# Supplementary Note: Single-Residue Edits to a Minibinder against UPF0147 Protein ENF95_01535

## Starting design and its placement

The target was UPF0147 protein ENF95_01535, or possibly one domain of it. The binder was a 94-residue minibinder. Structures and outcomes alike were computed: a structure prediction model judged the interface of each variant, and nothing was measured.

Target sequence: MDIETIIQALSQIKDDRTVPKNIRASCEECIKDLQNENEELSVRINACISTLDEVSNDPNIPSYTRTQIWNIVSMLEALQHSS

Starting binder sequence: SPPPAPLSPAGKELQQEVFSALRRGDAAALERLAERNAGSPEFPTVMIQAGRKVIDLGRDALRRPEEIIEALIRIFRRNGPQFEEVARELEALQ

Predicted starting complex, target first:
């Protein structure tokens, strides 16, 4: 599993103007965390999963965004276990 | 209406394990988690969240959706009547 693919998927949400601002900001934070090479990969992945879990519980989240986040978390878990 | 109460650290750990099993399509892990955690105070909350997540996402978002849905229905029906509504909604996805 490729971290760049995960970043691209997060960027699709971050750049989607129909997605509420707080959800877009959380995706941007995840991208920054994943790009922070000063941290171990597992730490970066766990931080993103925690952030995305909180976002997925937001009552204003669009249904299609909830599905996108589900798939991103699945990719993050796959990346965590492939190392 | 009030916001949902946040899960305790133990409840969050259970939620993460259950949702990870859902994402992997691992029905056996779901059954083991339910067996080990049926006595936990947050077990009903977490398992209802799992069932609702499946209902909201639909079959196409799941790996091995038939096995996952059947496992959730079995878990719900053996753990008490508070789960009957979500079990019925899961059956409707068939």
């Amino acid at each position: 599993m490729d971290i760049e693919t995960i970043i691209q998927a997060l960027s699709q949400i971050k750049d989607d103007r129909t997605v509420p601002k707080n959800i877009r900001a959380s995706c941007e934070e995840c991208i920054k965390d994943l790009q922070n090479e000063n941290e171990e990969l597992s730490v970066r992945i766990n931080a993103c999963i925690s952030t995305l879990d909180e976002v997925s519980n937001d009552p204003n989240i669009p249904s299609y965004t909830r599905t996108q986040i589900w798939n991103i978390v699945s990719m993050l878990e796959a990346l965590q276990h492939s190392s | 209406s009030p916001p949902p109460a946040p899960l305790s650290p133990a409840g969050k750990e259970l939620q993460q394990e259950v949702f990870s099993a859902l994402r992997r399509g691992d029905a056996a892990a779901l059954e083991r988690l339910a067996e080990r955690n049926a006595g936990s105070p947050e077990f009903p909350t977490v398992m209802i969240q799992a069932g609702r997540k499946v209902i909201d996402l639909g079959r196409d978002a799941l790996r091995r959706p038939e096995e996952i849905i059947e496992a959730l229905i079995r878990i719900f029906r053996r753990n008490g009547p508070q789960f009957e509504e979500v079990a019925r909604e899961l059956e409707a996805l068939q």

The starting design was modelled against a helical surface of the target, using its own helices 1 and 3. Its main contacts centered on target W70. From helix 1, binder L22 packed against W70, while binder R23 packed along W70, V73 and S74 and formed salt bridges with target D53 and E77. From helix 3, binder K53 and L57 also packed against W70. The surface therefore offered an aromatic ring with acidic residues nearby.

Each variant below carried one edit and was compared with the parent, meaning the best design so far.

## R23M

The R23M variant was predicted to be strongly destabilizing for binding, so the parent was kept. In the parent, R23 on helix 1 paired with target D53 and E77 and lay against W70, V73 and S74. The model could not place M23 with confidence, so no new contacts can be read. Methionine can pack against an aromatic ring, but it has no charge to offer two acids, which probably accounts for much of the loss.

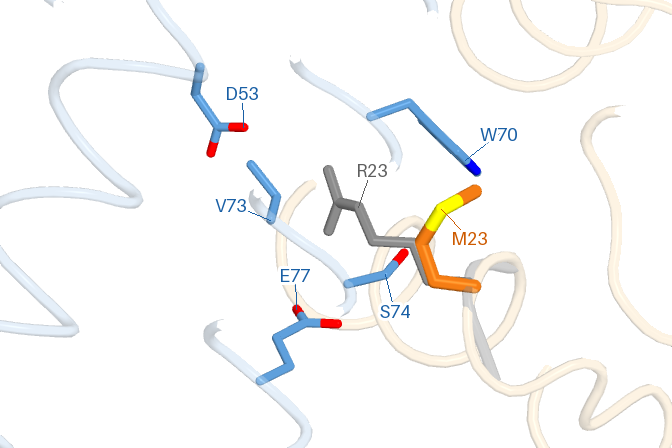
Close-up of R23M laid onto the earlier design's pose, with the old side chain in gray, the new one in orange, and target residues D53, W70, V73, S74 and E77 in blue. Dashes in these pictures mark polar contacts in a single prediction; some don't hold up in repeat predictions, and the text doesn't count them.

## R23K

The R23K variant was a drop, predicted to bind the target far worse than the parent, which stayed in place. The edit kept a positive charge opposite target D53 and E77, yet the model gave no reliable position for K23. Charge alone was apparently not enough. A likely reason is that lysine's single amine is a poorer substitute for arginine's larger, flat charged group, which had served two acids while also packing on W70.

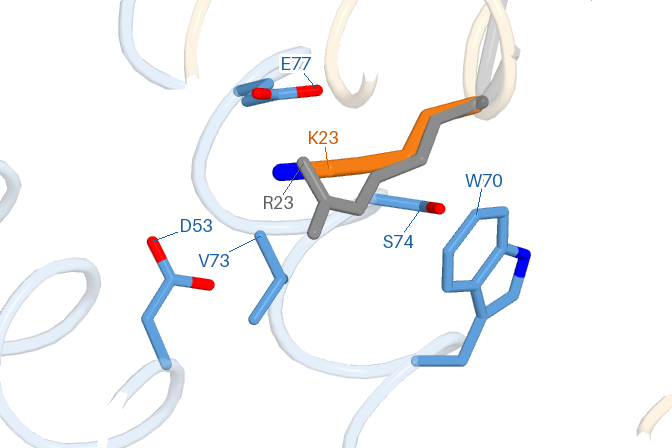
Close-up of R23K laid onto the earlier design's pose, with target residues D53, W70, V73, S74 and E77.

## L57V

With L57V in place, the binder was predicted to bind the target worse, and the edit was not kept. Binder L57, on helix 3, had packed against target W70. Valine is also hydrophobic but smaller, and its placement was too uncertain to show any contact. The shorter side chain may simply have filled less of the space beside the ring.

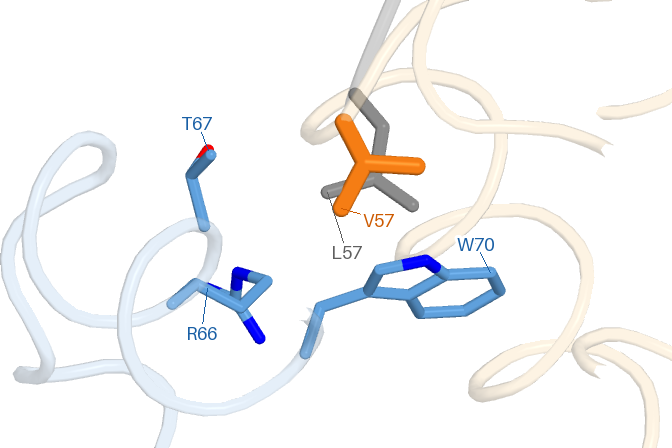
Close-up of L57V, with target residues R66, T67 and W70.

## L22R

Relative to the parent, L22R was expected to bind far worse, and the parent was unchanged. L22 sat on helix 1, next to R23, and packed on target W70. The edit replaced a hydrophobic side chain with a long, charged one, and the resulting pose could not be trusted. Arginine worked at position 23, where acids were within reach, but L22 had only the aromatic ring as a listed partner, so a charge there was probably poorly matched.

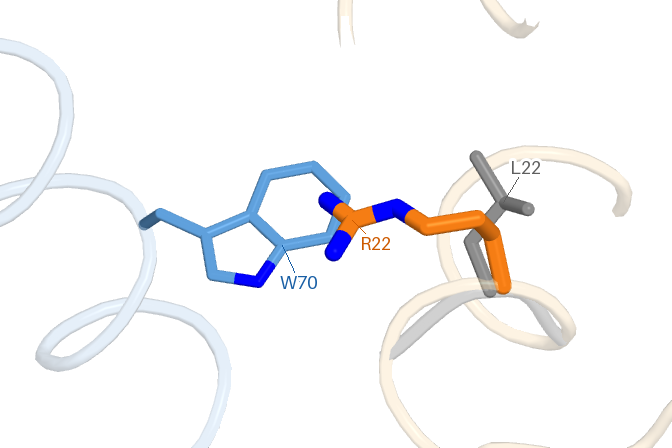
Close-up of L22R laid onto the earlier design's pose, with target residue W70.

## L22N

The L22N variant was predicted to be destabilizing for binding, and the edit was dropped. Asparagine is uncharged, so this edit tested polarity at position 22 without adding a charge. Again the model settled on no dependable contacts in place of L22's packing on target W70. The likely cost was the loss of a hydrophobic surface against the ring.

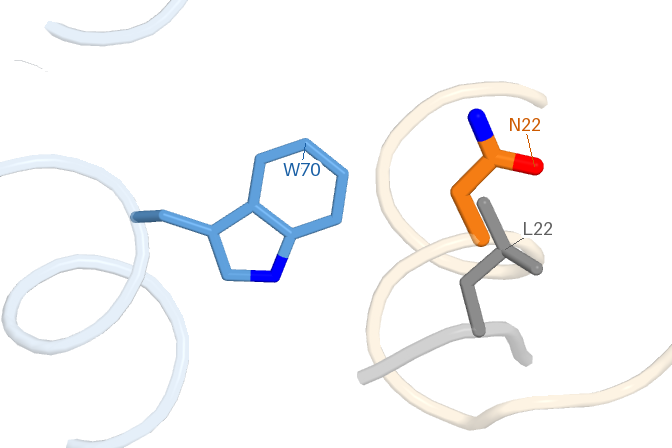
Close-up of L22N, with target residue W70.

## F19W

The F19W variant brought no gain and no loss: its predicted binding was about the same as the parent's, and the parent was retained. F19, one helical turn before R23 on helix 1, made only slight contact with target W70. W19 packed against target D53 instead. One large aromatic side chain replaced another, which may be why the modelled interface tolerated the shift in partner.

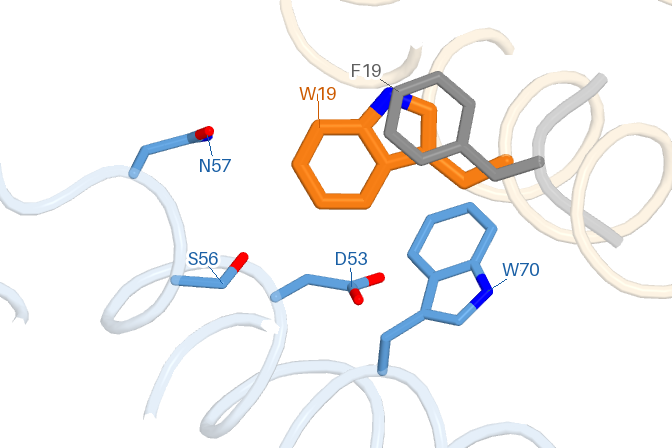
Close-up of F19W, with target residues D53, S56, N57 and W70.

## R23H

With R23H in place, the binder was predicted to bind the target far worse, so R23 remained. The parent's arginine bridged target D53 and E77 and packed along W70, V73 and S74. H23 had no confidently modelled position. Histidine is aromatic and can carry a positive charge, but it is shorter than arginine and often neutral, so it was probably a weak replacement for both salt bridges.

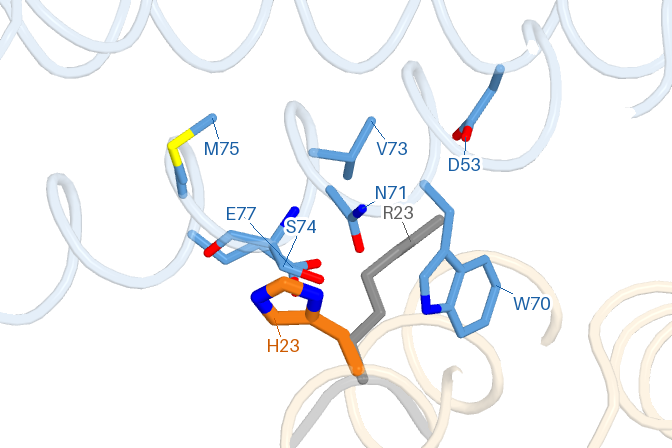
Close-up of R23H laid onto the earlier design's pose, with target residues D53, W70, N71, V73, S74, M75 and E77.

## F19K

Relative to the parent, F19K was predicted to bind worse, and F19 was kept. The phenylalanine's contact with target W70 was minor, and K19 could not be placed reliably. Although target D53 lay in this region, adding a positive charge did not help. The loss of the aromatic side chain is a plausible cause, since tryptophan had been tolerated at the same position.

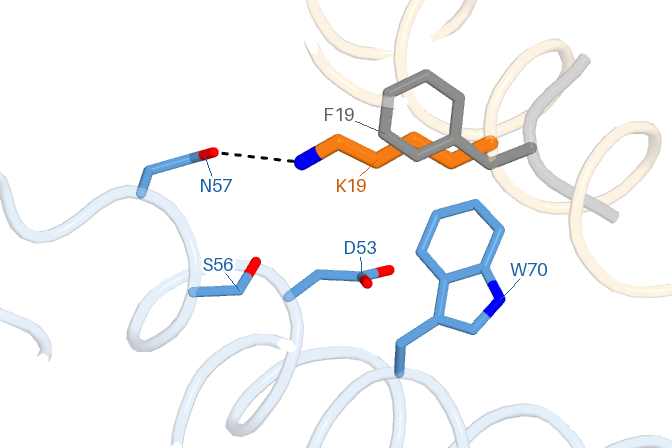
Close-up of F19K, with target residues D53, S56, N57 and W70.

## R23F

The R23F variant was predicted to be strongly destabilizing for binding, and the parent was again unchanged. Phenylalanine could in principle have packed against target W70, but it could not pair with D53 or E77. The model found no confident arrangement for it. As with methionine, the missing positive charge probably mattered.

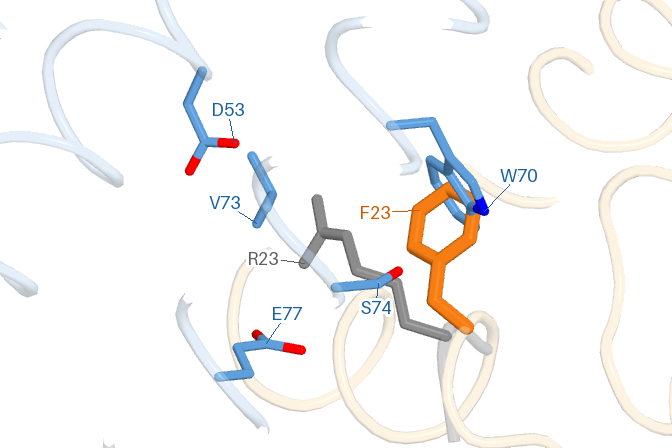
Close-up of R23F laid onto the earlier design's pose, with target residues D53, W70, V73, S74 and E77.

## Q49R

The Q49R variant was a keeper, predicted to bind the target far better than the parent, and it became the new parent. Q49, on helix 3, had made no steady contact with the target. R49 packed on target N57. Elsewhere, binder Q15 on helix 1 gained hydrogen bonds to target E54 and N57. The longer, positively charged side chain probably suited this polar patch with an acid nearby, though the model does not separate its direct contribution from that of the new Q15 bonds.

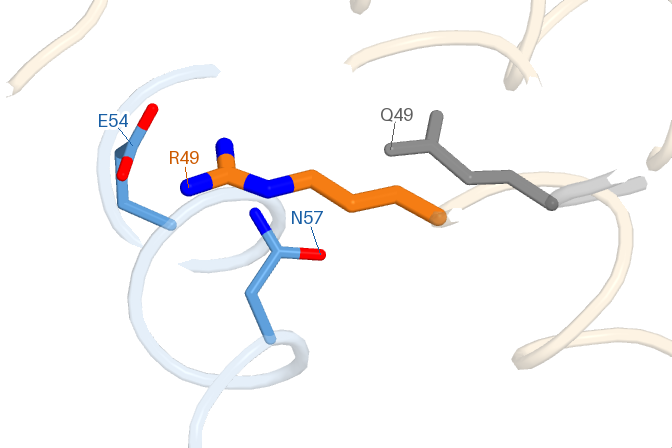
Close-up of Q49R, with target residues E54 and N57.

## Q16R

With Q16R added to the parent that carried R49, the binder was predicted to bind the target about equally well, and the edit was not adopted. Q16 on helix 1 had packed on target I49. R16 gave up that contact for a slight one with target D53. A weak approach to an acid may have offset the lost packing, but the contacts do not settle the matter.

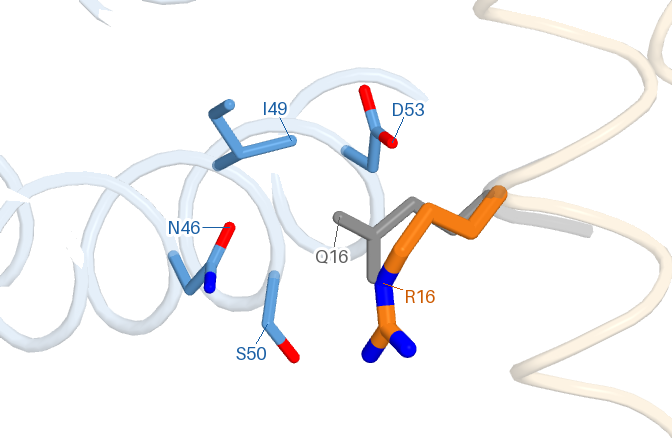
Close-up of Q16R, with target residues N46, I49, S50 and D53.

## L57K

Relative to the parent, L57K was predicted to bind far worse, and L57 stayed. The leucine packed on target W70, whereas K57 had no trustworthy placement. Lysine is long enough to reach, but it ends in a charge. Together with the smaller loss predicted for valine, this suggests that position 57 needed a side chain both hydrophobic and of adequate size.

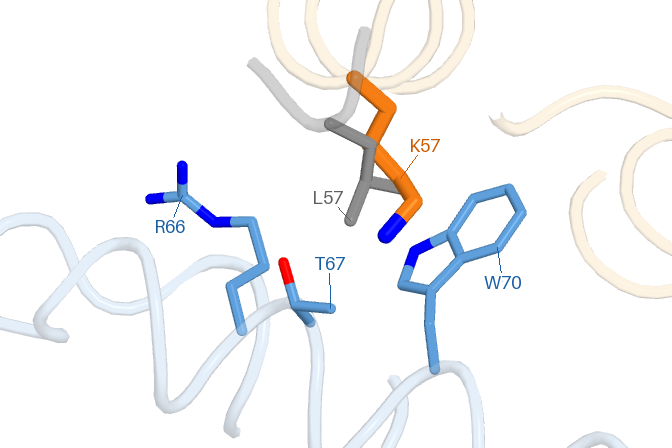
Close-up of L57K, with target residues R66, T67 and W70.

## A61V

The A61V variant was predicted to be stabilizing for binding, and it became the new parent, now carrying R49 and V61. A61 lay in a loop, and its backbone had hydrogen-bonded to target W70. In the variant that bond was no longer listed, and the V61 side chain packed on W70 instead. The added hydrophobic bulk against the aromatic ring is the likeliest source of the gain.

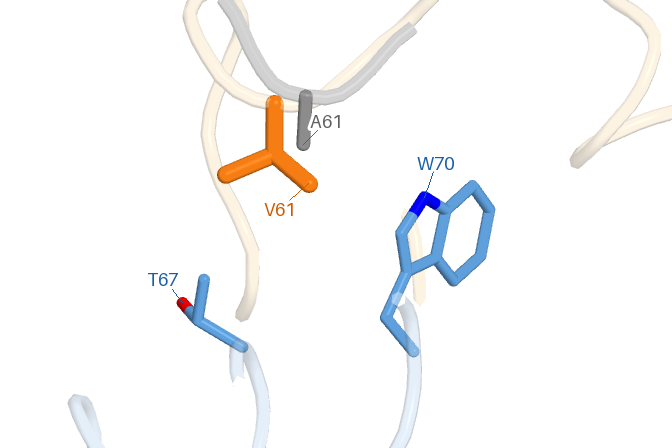
Close-up of A61V, with target residues T67 and W70.

## F19T

The F19T variant was a drop, predicted to bind the target far worse, and it was set aside. In this parent, F19 packed on target D53. T19 made only slight contact with D53 and W70, and the neighboring binder residue S20 lost its hydrogen bond to target E77. Threonine is small and not aromatic, so it probably left the space beside the target underfilled.

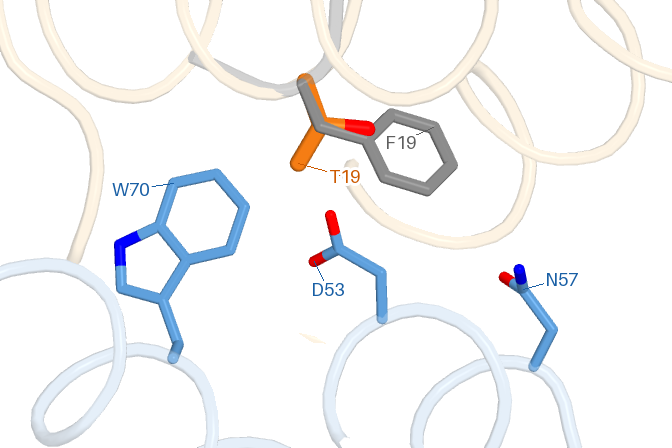
Close-up of F19T, with target residues D53, N57 and W70.

## Q16I

With Q16I in place, the binder was predicted to bind the target worse, and Q16 was retained. Isoleucine might have been expected to suit target I49, but the model had I16 pack on target S50 instead. Losing the I49 contact cannot be the whole explanation, because Q16R lost it too without a predicted penalty. Placing a hydrophobic side chain against a polar serine may have contributed.

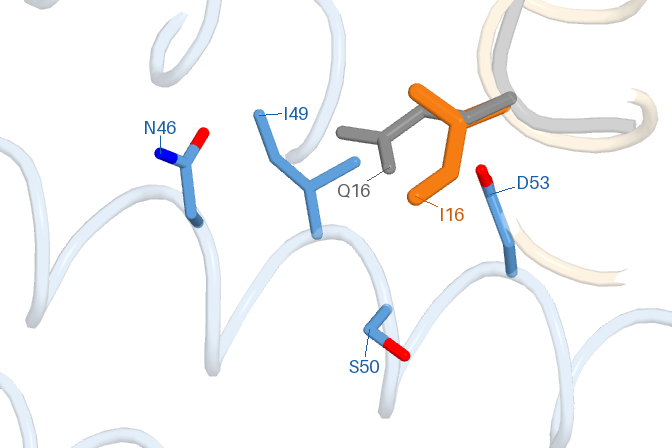
Close-up of Q16I, with target residues N46, I49, S50 and D53.

## R49G

Relative to the parent, R49G was predicted to bind worse, and R49 was kept. The edit removed the whole side chain, and with it the packing on target N57. Two contacts appeared elsewhere: binder L22 packed on target W70, and binder K53 hydrogen-bonded to target N57. These did not make up the difference, which supports a useful role for the arginine side chain itself, although glycine may also have loosened the helix.

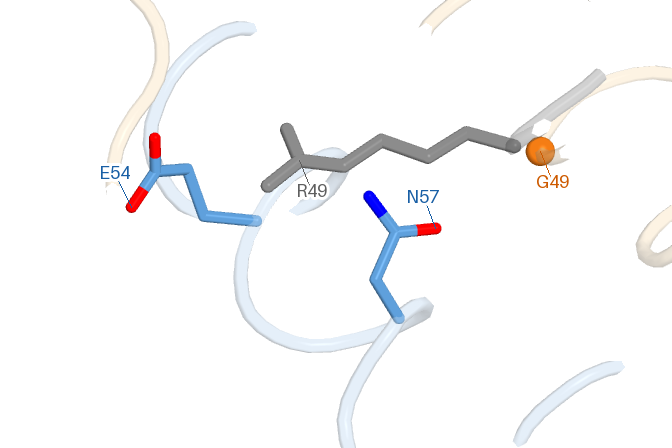
Close-up of R49G, with target residues E54 and N57.

## K53Q

The K53Q variant was predicted to be stabilizing for binding and replaced the parent. K53, on helix 3, had hydrogen-bonded to target S56 and packed on W70. Q53 kept the S56 bond and added one to target R66, while its own packing on W70 disappeared. Binder F19 now packed on target N57, and L22 packed on W70. Exchanging a positive charge for a neutral, polar side chain probably suited the approach to positively charged R66, though the other new contacts may have shared in the gain.

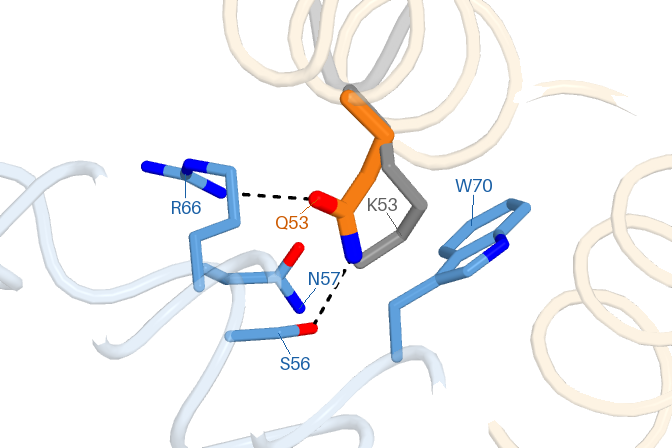
Close-up of K53Q, with target residues S56, N57, R66 and W70.

## Final design

The best design overall was the K53Q variant, which carried Q49R, A61V and K53Q together. It was predicted to bind far better than the starting design, with a confidently modelled interface.

Final binder sequence: SPPPAPLSPAGKELQQEVFSALRRGDAAALERLAERNAGSPEFPTVMIRAGRQVIDLGRDVLRRPEEIIEALIRIFRRNGPQFEEVARELEALQ

In this model, binder R49 formed a salt bridge with target E54 as well as packing on N57. Binder D56 formed a salt bridge with target R66, and V61 packed on both T67 and W70. R23 kept its salt bridges to D53 and E77.

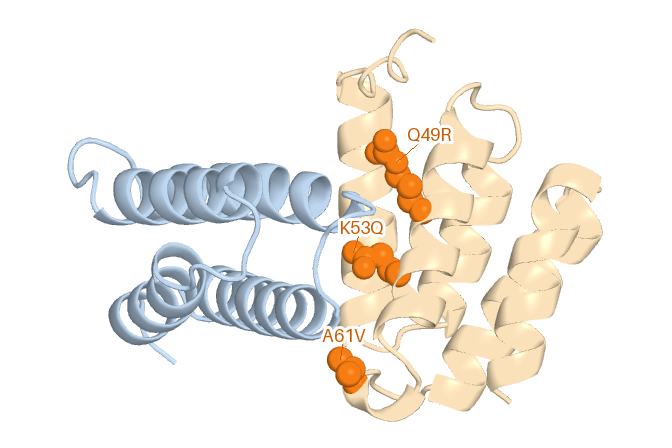
The whole final complex, with the target in pale blue, the binder in pale orange, and the side chains that differ from the start shown as orange spheres.

## What this target wants from a binder

The predictions favor a binder that surrounds target W70 with hydrophobic side chains and meets the charged residues around it with matching partners.

Position 23 was the most consistently demanding. Arginine served D53, E77 and the W70 surface together, and lysine, histidine, methionine and phenylalanine were all predicted to be far worse. Neither a positive charge nor a hydrophobic or aromatic side chain was sufficient alone.

Leucine was favored at positions 22 and 57. Polar or charged replacements were disfavored at 22, as were both a smaller hydrophobic residue and lysine at 57. In the loop, valine at 61 was preferred to alanine. Position 19 appeared to want a large aromatic: tryptophan matched phenylalanine, while lysine and threonine lost ground.

Near target E54 and N57, arginine at position 49 was favored over both glutamine and glycine, with some doubt about how much of its gain came through Q15. Near S56 and R66, neutral glutamine at 53 was favored over lysine, again with contact changes elsewhere. Position 16 tolerated glutamine or arginine, but isoleucine was disfavored for reasons the contacts only partly explain.

The predictions therefore advise against trading away R23, putting polar or charged groups at the leucine positions facing W70, or shrinking the side chain at 19. Contact lists also need care: R49G gained two contacts and was still predicted to bind worse.